# Tuning a minibinder against NAD(P)H-quinone oxidoreductase subunit I

The target is NAD(P)H-quinone oxidoreductase subunit I.

Target sequence: MSLEFKGRTLELDKGFWTLFPGLCKGCGLCVEKCPVDCIDWSDVLGVYGTPSVKADNRCIACGVCQNVCPDCAIRIDKKKNKN

Starting binder: SHFRVYELALREIKAAKKVIEKLIYHPEELSPELRRKLERLLFLMGDMTHEVVYYVRYIPRKRLSVSMRDMMREARRIINKYSSEIDSVLKQIQ

Co-folded model of the target and the binder:
């Protein structure tokens, strides 16, 4: 069985929040550690058919969820500032 | 909070996460052999870390009294079951 690397992306004012459902195993560390509590469980299923997660527009693109995810299932991209 | 215990596992996989993220952000560069190694690495990292998470979450659910020192000792025991194979697979990728 091949892993799927397709992301589901939320565009934010300051960046992008991407989930890779094919990598998410549903541990919930990102829900626990989000400093603005913008991540919750979703009906999009992860690797084992367990619920995955979604973010909302309160996200500040801080990267905590990416850092705590043991499955590389969350990617944070920040929009670039130009001089 | 008990998140310090999770941090032991997250620290162990930090180098592997960086390698995986570079590769999966550019999927066009993945040979079948490299893809199999990435899948193995993801499995090992996840299995190890989820075992630590399940252990830590068991303690309050069963109303156990376990010291931080003892929790960290058990987490290291779990980590040690996986660390050599994680390092080996990572070396094969690099």
């Amino acid at each position: 069985m091949s892993l799927e690397f397709k992301g589901r992306t939320l565009e934010l004012d300051k960046g992008f929040w991407t989930l890779f459902p094919g990598l998410c195993k549903g541990c919930g560390l990102c829900v626990e550690k989000c400093p603005v509590d913008c991540i919750d469980w979703s009906d999009v299923l992860g690797v084992y058919g367990t619920p995955s997660v979604k973010a909302d527009n309160r996200c500040i693109a801080c990267g905590v969820c990416q850092n705590v995810c043991p499955d590389c299932a969350i990617r944070i991209d920040k929009k670039k500032n130009k001089n | 909070s008990h998140f310090r215990v999770y941090e032991l596992a997250l620290r162990e996989i930090k180098a592997a996460k960086k390698v995986i993220e570079k590769l999966i952000y550019h999927p066009e560069e993945l040979s079948p052999e490299l893809r199999r190694k990435l899948e193995r690495l993801l499995f090992l990292m996840g299995d190890m870390t989820h075992e630590v998470v399940y252990y830590v979450r068991y303690i309050p659910r069963k109303r156990l009294s376990v010291s931080m020192r003892d929790m960290m000792r058990e987490a290291r025991r779990i980590i040690n079951k996986y660390s050599s194979e994680i390092d080996s697979v990572l070396k094969q990728i690099q």

All structures and binding outcomes here are computational predictions, with nothing measured in a lab.

## Design 1: R35->S + G46->D

On the binder's second helix, R35 hydrogen-bonds to the backbone of target L3 and rests against target F5, while G46 only grazes target K25 and D71.

The result is a large predicted loss, and the starting binder remains the running best. No reliable bound structure emerges. Aspartate may be repelled by target D71, but either change could be responsible.

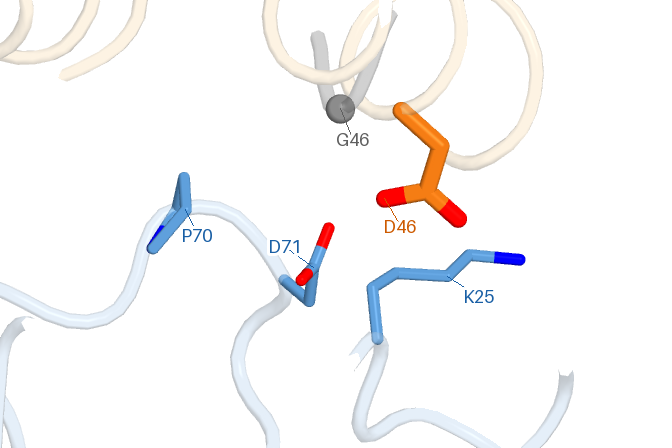
G46->D near target K25, P70 and D71, with the old residue gray, the new one orange and target residues blue. Only one of the repeated predictions is pictured each time, with dashes for its possible hydrogen bonds; the text follows the consensus of the predictions, so the two can differ.

## Design 2: L10->D + L42->F

Binder L10, on the first helix, lies against target V68 and P70. Binder L42, on the second, touches target C72.

This design comes out far behind in the prediction, with its placement uncertain. Putting a charge against nonpolar residues could be costly, as could fitting a rigid ring into leucine's space.

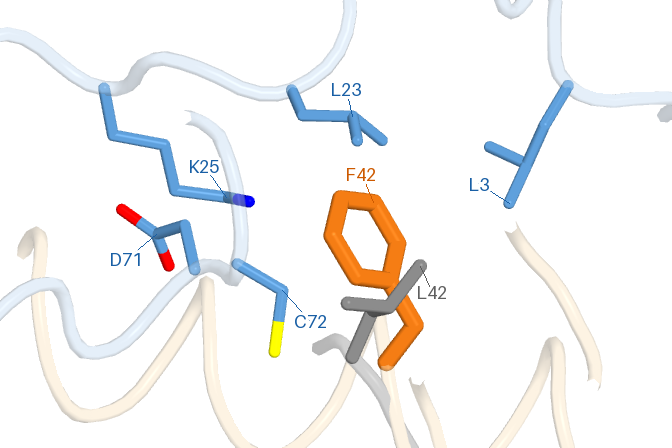
L42->F among target L3, L23, K25, D71 and C72.

## Design 3: I20->D + L42->H

Binder I20 and L42 both contact target C72, one from each helix.

The predicted effect is strongly negative, and there is no dependable complex to inspect. Two polar replacements plausibly spoil the hydrophobic cover around the cysteine.

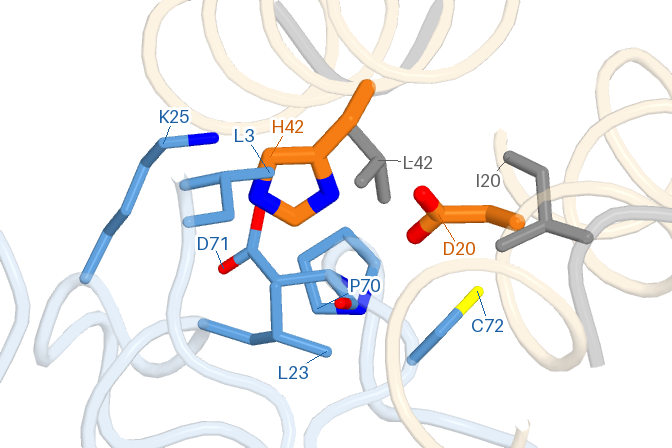
I20->D and L42->H, overlaid on the earlier design's pose, near target L3, L23, D71 and C72.

## Design 4: R35->L + F43->P

Binder R35 meets target F5 and the backbone of target L3. Further along the second helix, F43 just brushes target K25.

The pair gives a predicted gain and becomes the running best. Binder L35 only skims target F5, and P43 has no lasting contact. On the first helix, however, I24 now reaches target F20 and Y25 hydrogen-bonds to target D77. The benefit may come from a shift in how the binder sits, and neither change can claim it alone.

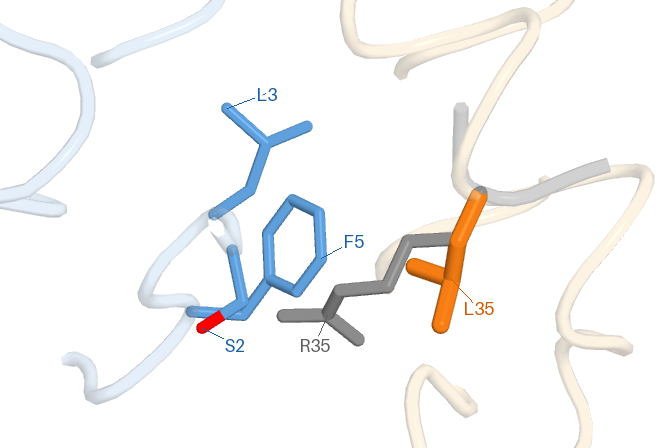
R35->L beside target S2, L3 and F5.

## Design 5: Y25->R + H50->L

Binder Y25 leans on target R75 and hydrogen-bonds to target D77. On the second helix, H50 touches target K25, C27 and P70 and hydrogen-bonds to target D71.

This design is superior by the score, so both changes carry forward. Binder R25 forms a salt bridge with target D77, despite the like charge of target R75 nearby, and L50 settles against target C27 and Y48. The charge pair, the nonpolar packing or both may outweigh the contacts lost, including those to target Q66 and F20.

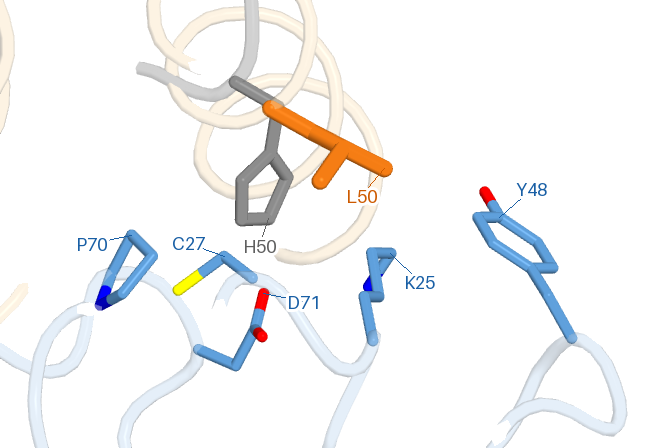
H50->L among target K25, C27, Y48, P70 and D71.

## Design 6: R25->Y + E39->D

Binder R25 holds the salt bridge to target D77, and E39, on the second helix, lies against target L3.

The outcome is a predicted loss. Tyrosine keeps a hydrogen bond to target D77 but cannot pair with its charge, while the shorter D39 touches target M1 in place of L3. Either difference could matter.

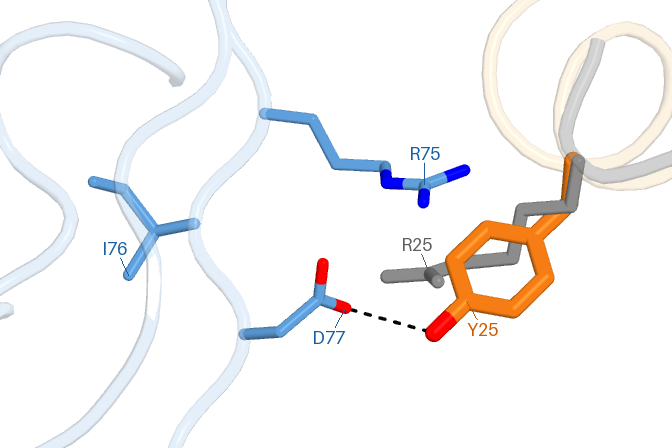
R25->Y next to target R75, I76 and D77.

## Design 7: L35->R + V53->I

Near opposite ends of the binder's second helix, L35 contacts target L3 and V53 contacts target L29.

By the score, this design is far inferior, and it has no trustworthy bound arrangement. The available contacts do not explain why restoring arginine and adding one methyl group should cost so much.

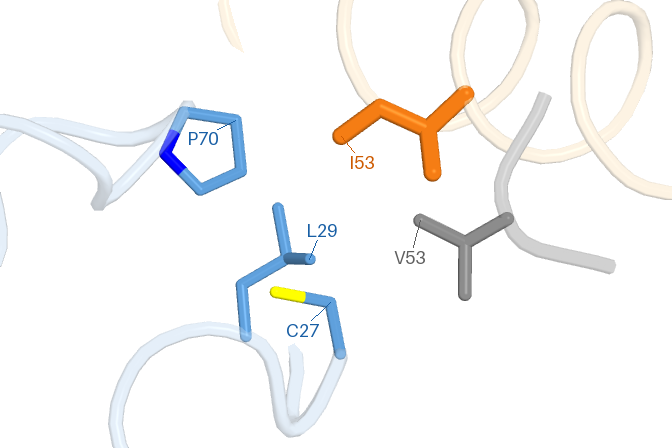
V53->I near target C27, L29 and P70.

## Design 8: I20->A + L35->R

Binder I20 covers target C72, and L35 sits against target L3.

The prediction is essentially unchanged, and the running best stays. Binder A20 scarcely reaches target C72, and R35 only grazes target L3 and F5. New contacts may compensate: binder F3 meets target E32, and binder D47 forms a salt bridge with target K25. Arginine at position 35 thus appears tolerable in some combinations.

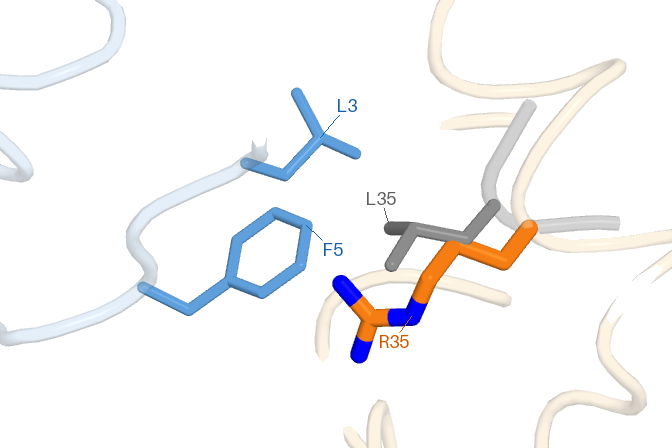
L35->R beside target L3 and F5.

## Design 9: P27->V + P43->W

Binder P27, at the end of the first helix, rests on target F5. P43, within the second, makes only glancing contact with target K25.

This design comes out ahead in the prediction and becomes the running best. Binder V27 keeps the contact with target F5. W43 spreads across target M1, L3, K25, V47 and Y48, and its backbone hydrogen-bonds to that lysine. Binder L38 and E39 also gain target F5, and I24 regains target F20. The broad indole ring probably fills a surface that proline left open, though removing either proline could also help its helix.

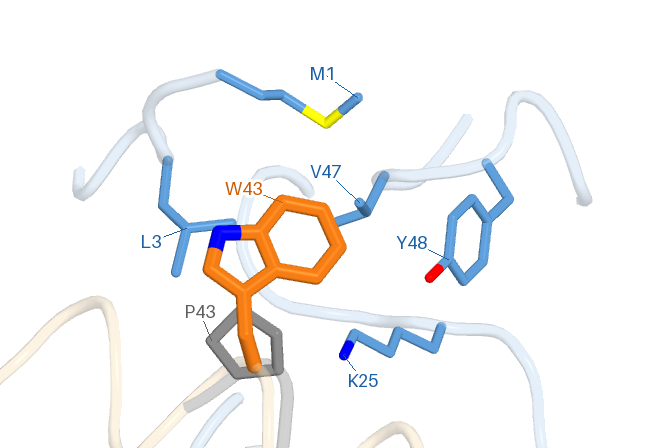
P43->W among target M1, L3, K25, V47 and Y48.

## Design 10: F3->W + W43->F

At the start of the binder, F3 touches target L29, E32, K33 and V68. W43 spans the patch between target M1 and Y48.

The score is about level, so neither change is kept. Binder W3 adds a hydrogen bond to target E32, while F43 retains only target M1 and the backbone bond to target K25. A gain at one site may offset a loss at the other.

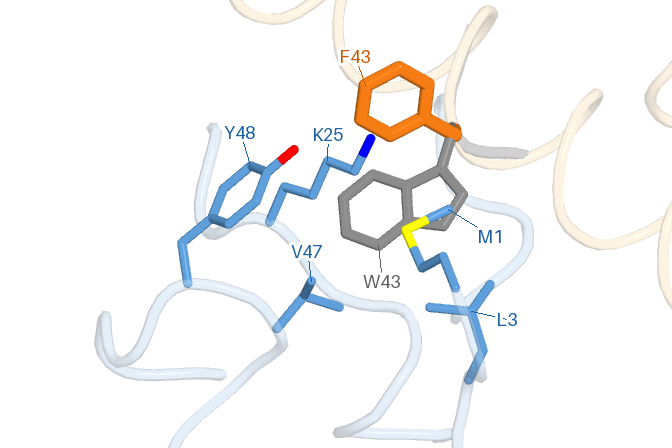
W43->F with target M1, L3, K25, V47 and Y48.

## Design 11: L42->F + D47->N

Binder L42 nestles among target L3, F5 and C72. D47 makes a salt bridge with target K25 and a hydrogen bond with target Y48.

A large predicted loss follows. Binder F42 additionally reaches target L23 and D71, but other binder residues lose their hold on target F5 and F20. N47 keeps the hydrogen bond without the salt bridge. The ring may push its neighbors off the target, and the missing charge may add to the cost.

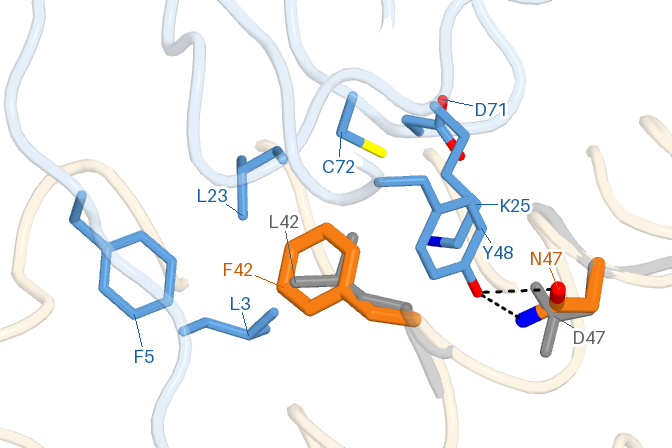
L42->F and D47->N near target L3, F5, L23, K25, Y48 and C72.

## Design 12: L42->F + D47->L

Binder L42 again starts against target L3, F5 and C72, with D47 bonded to target K25 and Y48.

The design falls far behind in the prediction. Binder F42 shifts toward target L23 and D71, leaving target F5 and C72, and L47 finds no stable partner. Every design with F42 so far has fared badly, which suggests a poor fit, although the change never appears alone.

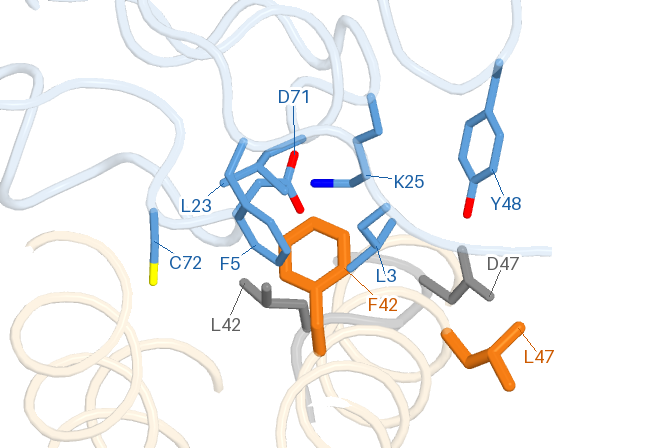
L42->F and D47->L near target L3, L23, K25, Y48 and D71.

## Design 13: L50->Q + V53->I

Binder L50 lies against target C27 and Y48, and V53, a helical turn away, meets target L29.

The predicted effect is roughly neutral, leaving the running best in place. Binder Q50 hydrogen-bonds to the backbone of target K25, and I53 touches both target C27 and L29. These additions may balance the polar bonds lost by binder W43 and D47. Both changes from design 7 have now been tolerated with other partners.

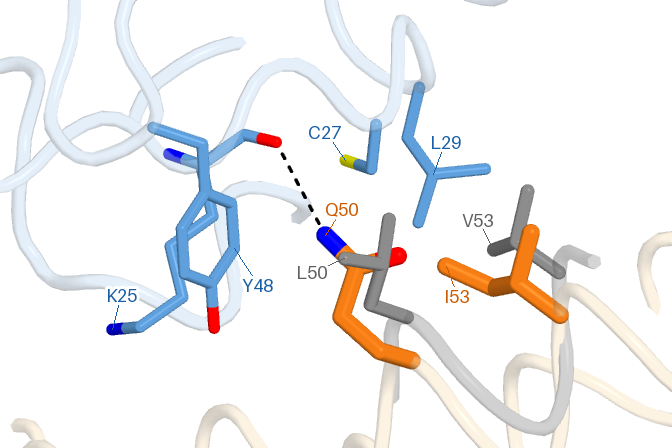
L50->Q and V53->I beside target K25, C27, L29 and Y48.

## Design 14: Y6->F + L10->R

On the binder's first helix, Y6 contacts target L29 and L10 contacts target V68.

This design roughly ties with the running best and is not carried forward. Binder F6 still touches target L29, suggesting the hydroxyl is dispensable. R10 hydrogen-bonds to target N67, perhaps because its long chain can deliver a charge to a polar partner where the short aspartate of design 2 cannot.

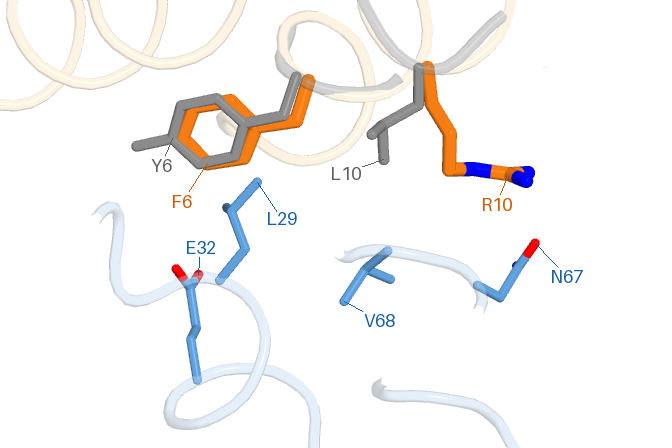
Y6->F and L10->R near target L29, E32, N67 and V68.

## Design 15: G46->Y + T49->M

Binder G46 sits just within reach of target K25, P70 and D71, while T49 rests on target P70.

The pair is far inferior by the score. Binder Y46 contacts target K25 and Y48, and M49 keeps target P70, but W43 loses target V47 and its backbone bond to target K25. Together with design 1, this hints that position 46 has little room for a side chain, though methionine may share the blame.

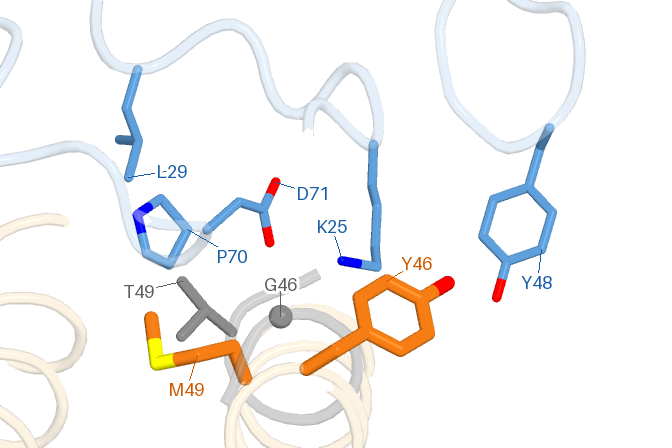
G46->Y and T49->M among target K25, L29, Y48, P70 and D71.

## Design 16: L10->F + K17->G

Binder L10 touches target V68. K17, midway along the first helix, hydrogen-bonds to the backbone of target Q66, N67 and C69 and lies against target C72.

The predicted loss is large, and the binder cannot be placed with confidence. Lysine's ammonium group suits a cluster of backbone carbonyls, so glycine likely removes an anchor and may loosen the helix too. The contribution of F10 is unresolved.

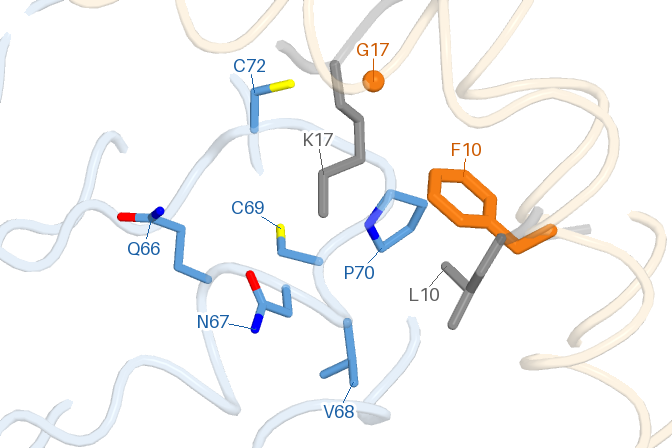
K17->G and L10->F, overlaid on the earlier design's pose, near target Q66, N67, V68 and C69.

## Design 17: I24->F + W43->M

Binder I24 sits against target F5 and F20, and W43 covers target M1, L3, K25, V47 and Y48.

Here the predicted effect is negative. Binder F24 keeps target F5 but trades target F20 for L23 and C72. M43 holds only the backbone bond to target K25. Losing tryptophan's broad face is a plausible cause, as is crowding at position 24.

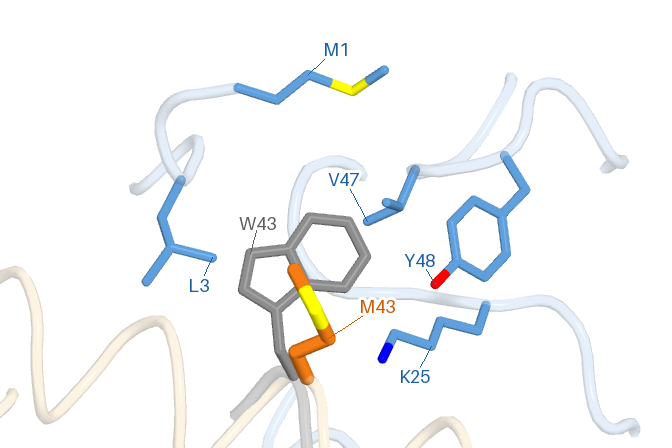
W43->M with target M1, L3, K25, V47 and Y48.

## Design 18: R25->N + E39->D

Binder R25 pairs with target D77, while E39 lies along target L3 and F5.

This one comes out behind in the prediction. Binder N25 merely brushes target R75, and D39 has no persistent contact. As in design 6, the salt bridge disappears while position 39 shortens, so charge, reach or both probably matter.

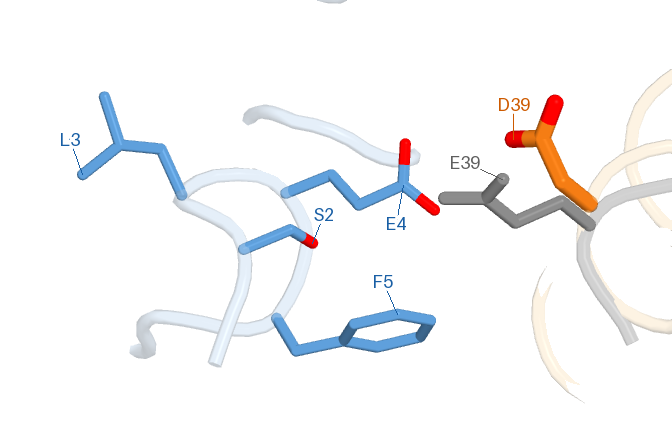
E39->D beside target S2, L3, E4 and F5.

## Design 19: L42->Y + T49->I

Binder L42 occupies the space among target L3, F5 and C72, and T49 touches target P70.

The predicted effect is sharply negative, with no reliable complex. Tyrosine may fit position 42 as poorly as the other rings seem to, though I49 cannot be ruled out.

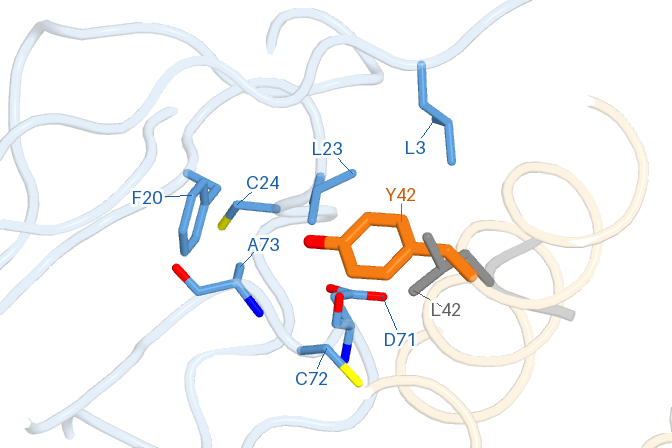
L42->Y, overlaid on the earlier design's pose, near target L3, F20, L23, D71 and C72.

## What the predictions favor

The best overall is design 9, far superior to the start by the score. It carries Y25->R + P27->V + R35->L + F43->W + H50->L.

Final binder: SHFRVYELALREIKAAKKVIEKLIRHVEELSPELLRKLERLLWLMGDMTLEVVYYVRYIPRKRLSVSMRDMMREARRIINKYSSEIDSVLKQIQ

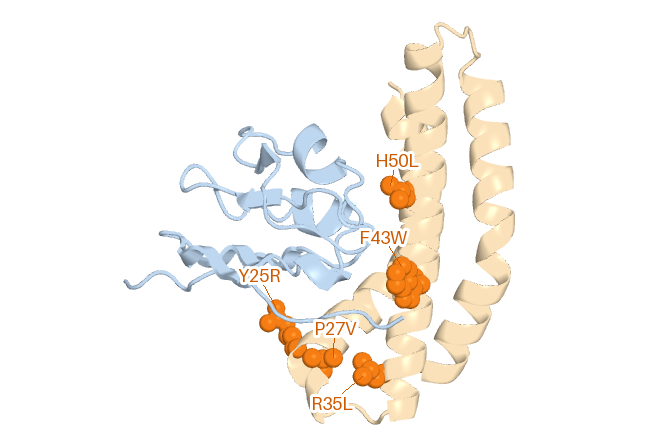
The final complex, with the target pale blue, the binder pale orange and side chains that differ from the start as orange spheres.

Because the changes come in pairs, preferences at single positions are inferences. On the binder's first helix, the predictions favor lysine at 17 to bond with the target backbone around Q66 to C69, and arginine at 25 to pair with target D77. Aromatic residues at binder positions 3 and 6 cover target L29, while I24 and V27 meet target F5.

On the second helix, they favor leucine at 42 against target L3, F5 and C72, and tryptophan at 43 reaching across to target V47 and Y48. Binder L35, E39, D47 and L50 support this core, with glycine at 46 leaving it room. Binder positions 3, 6, 10, 20, 35, 50 and 53 accept some substitutions, depending on the accompanying change.

The predictions disfavor rings at binder position 42, added bulk or charge at 46, aspartate at 10 or 20, shortening E39, and removing the charge of K17 or R25.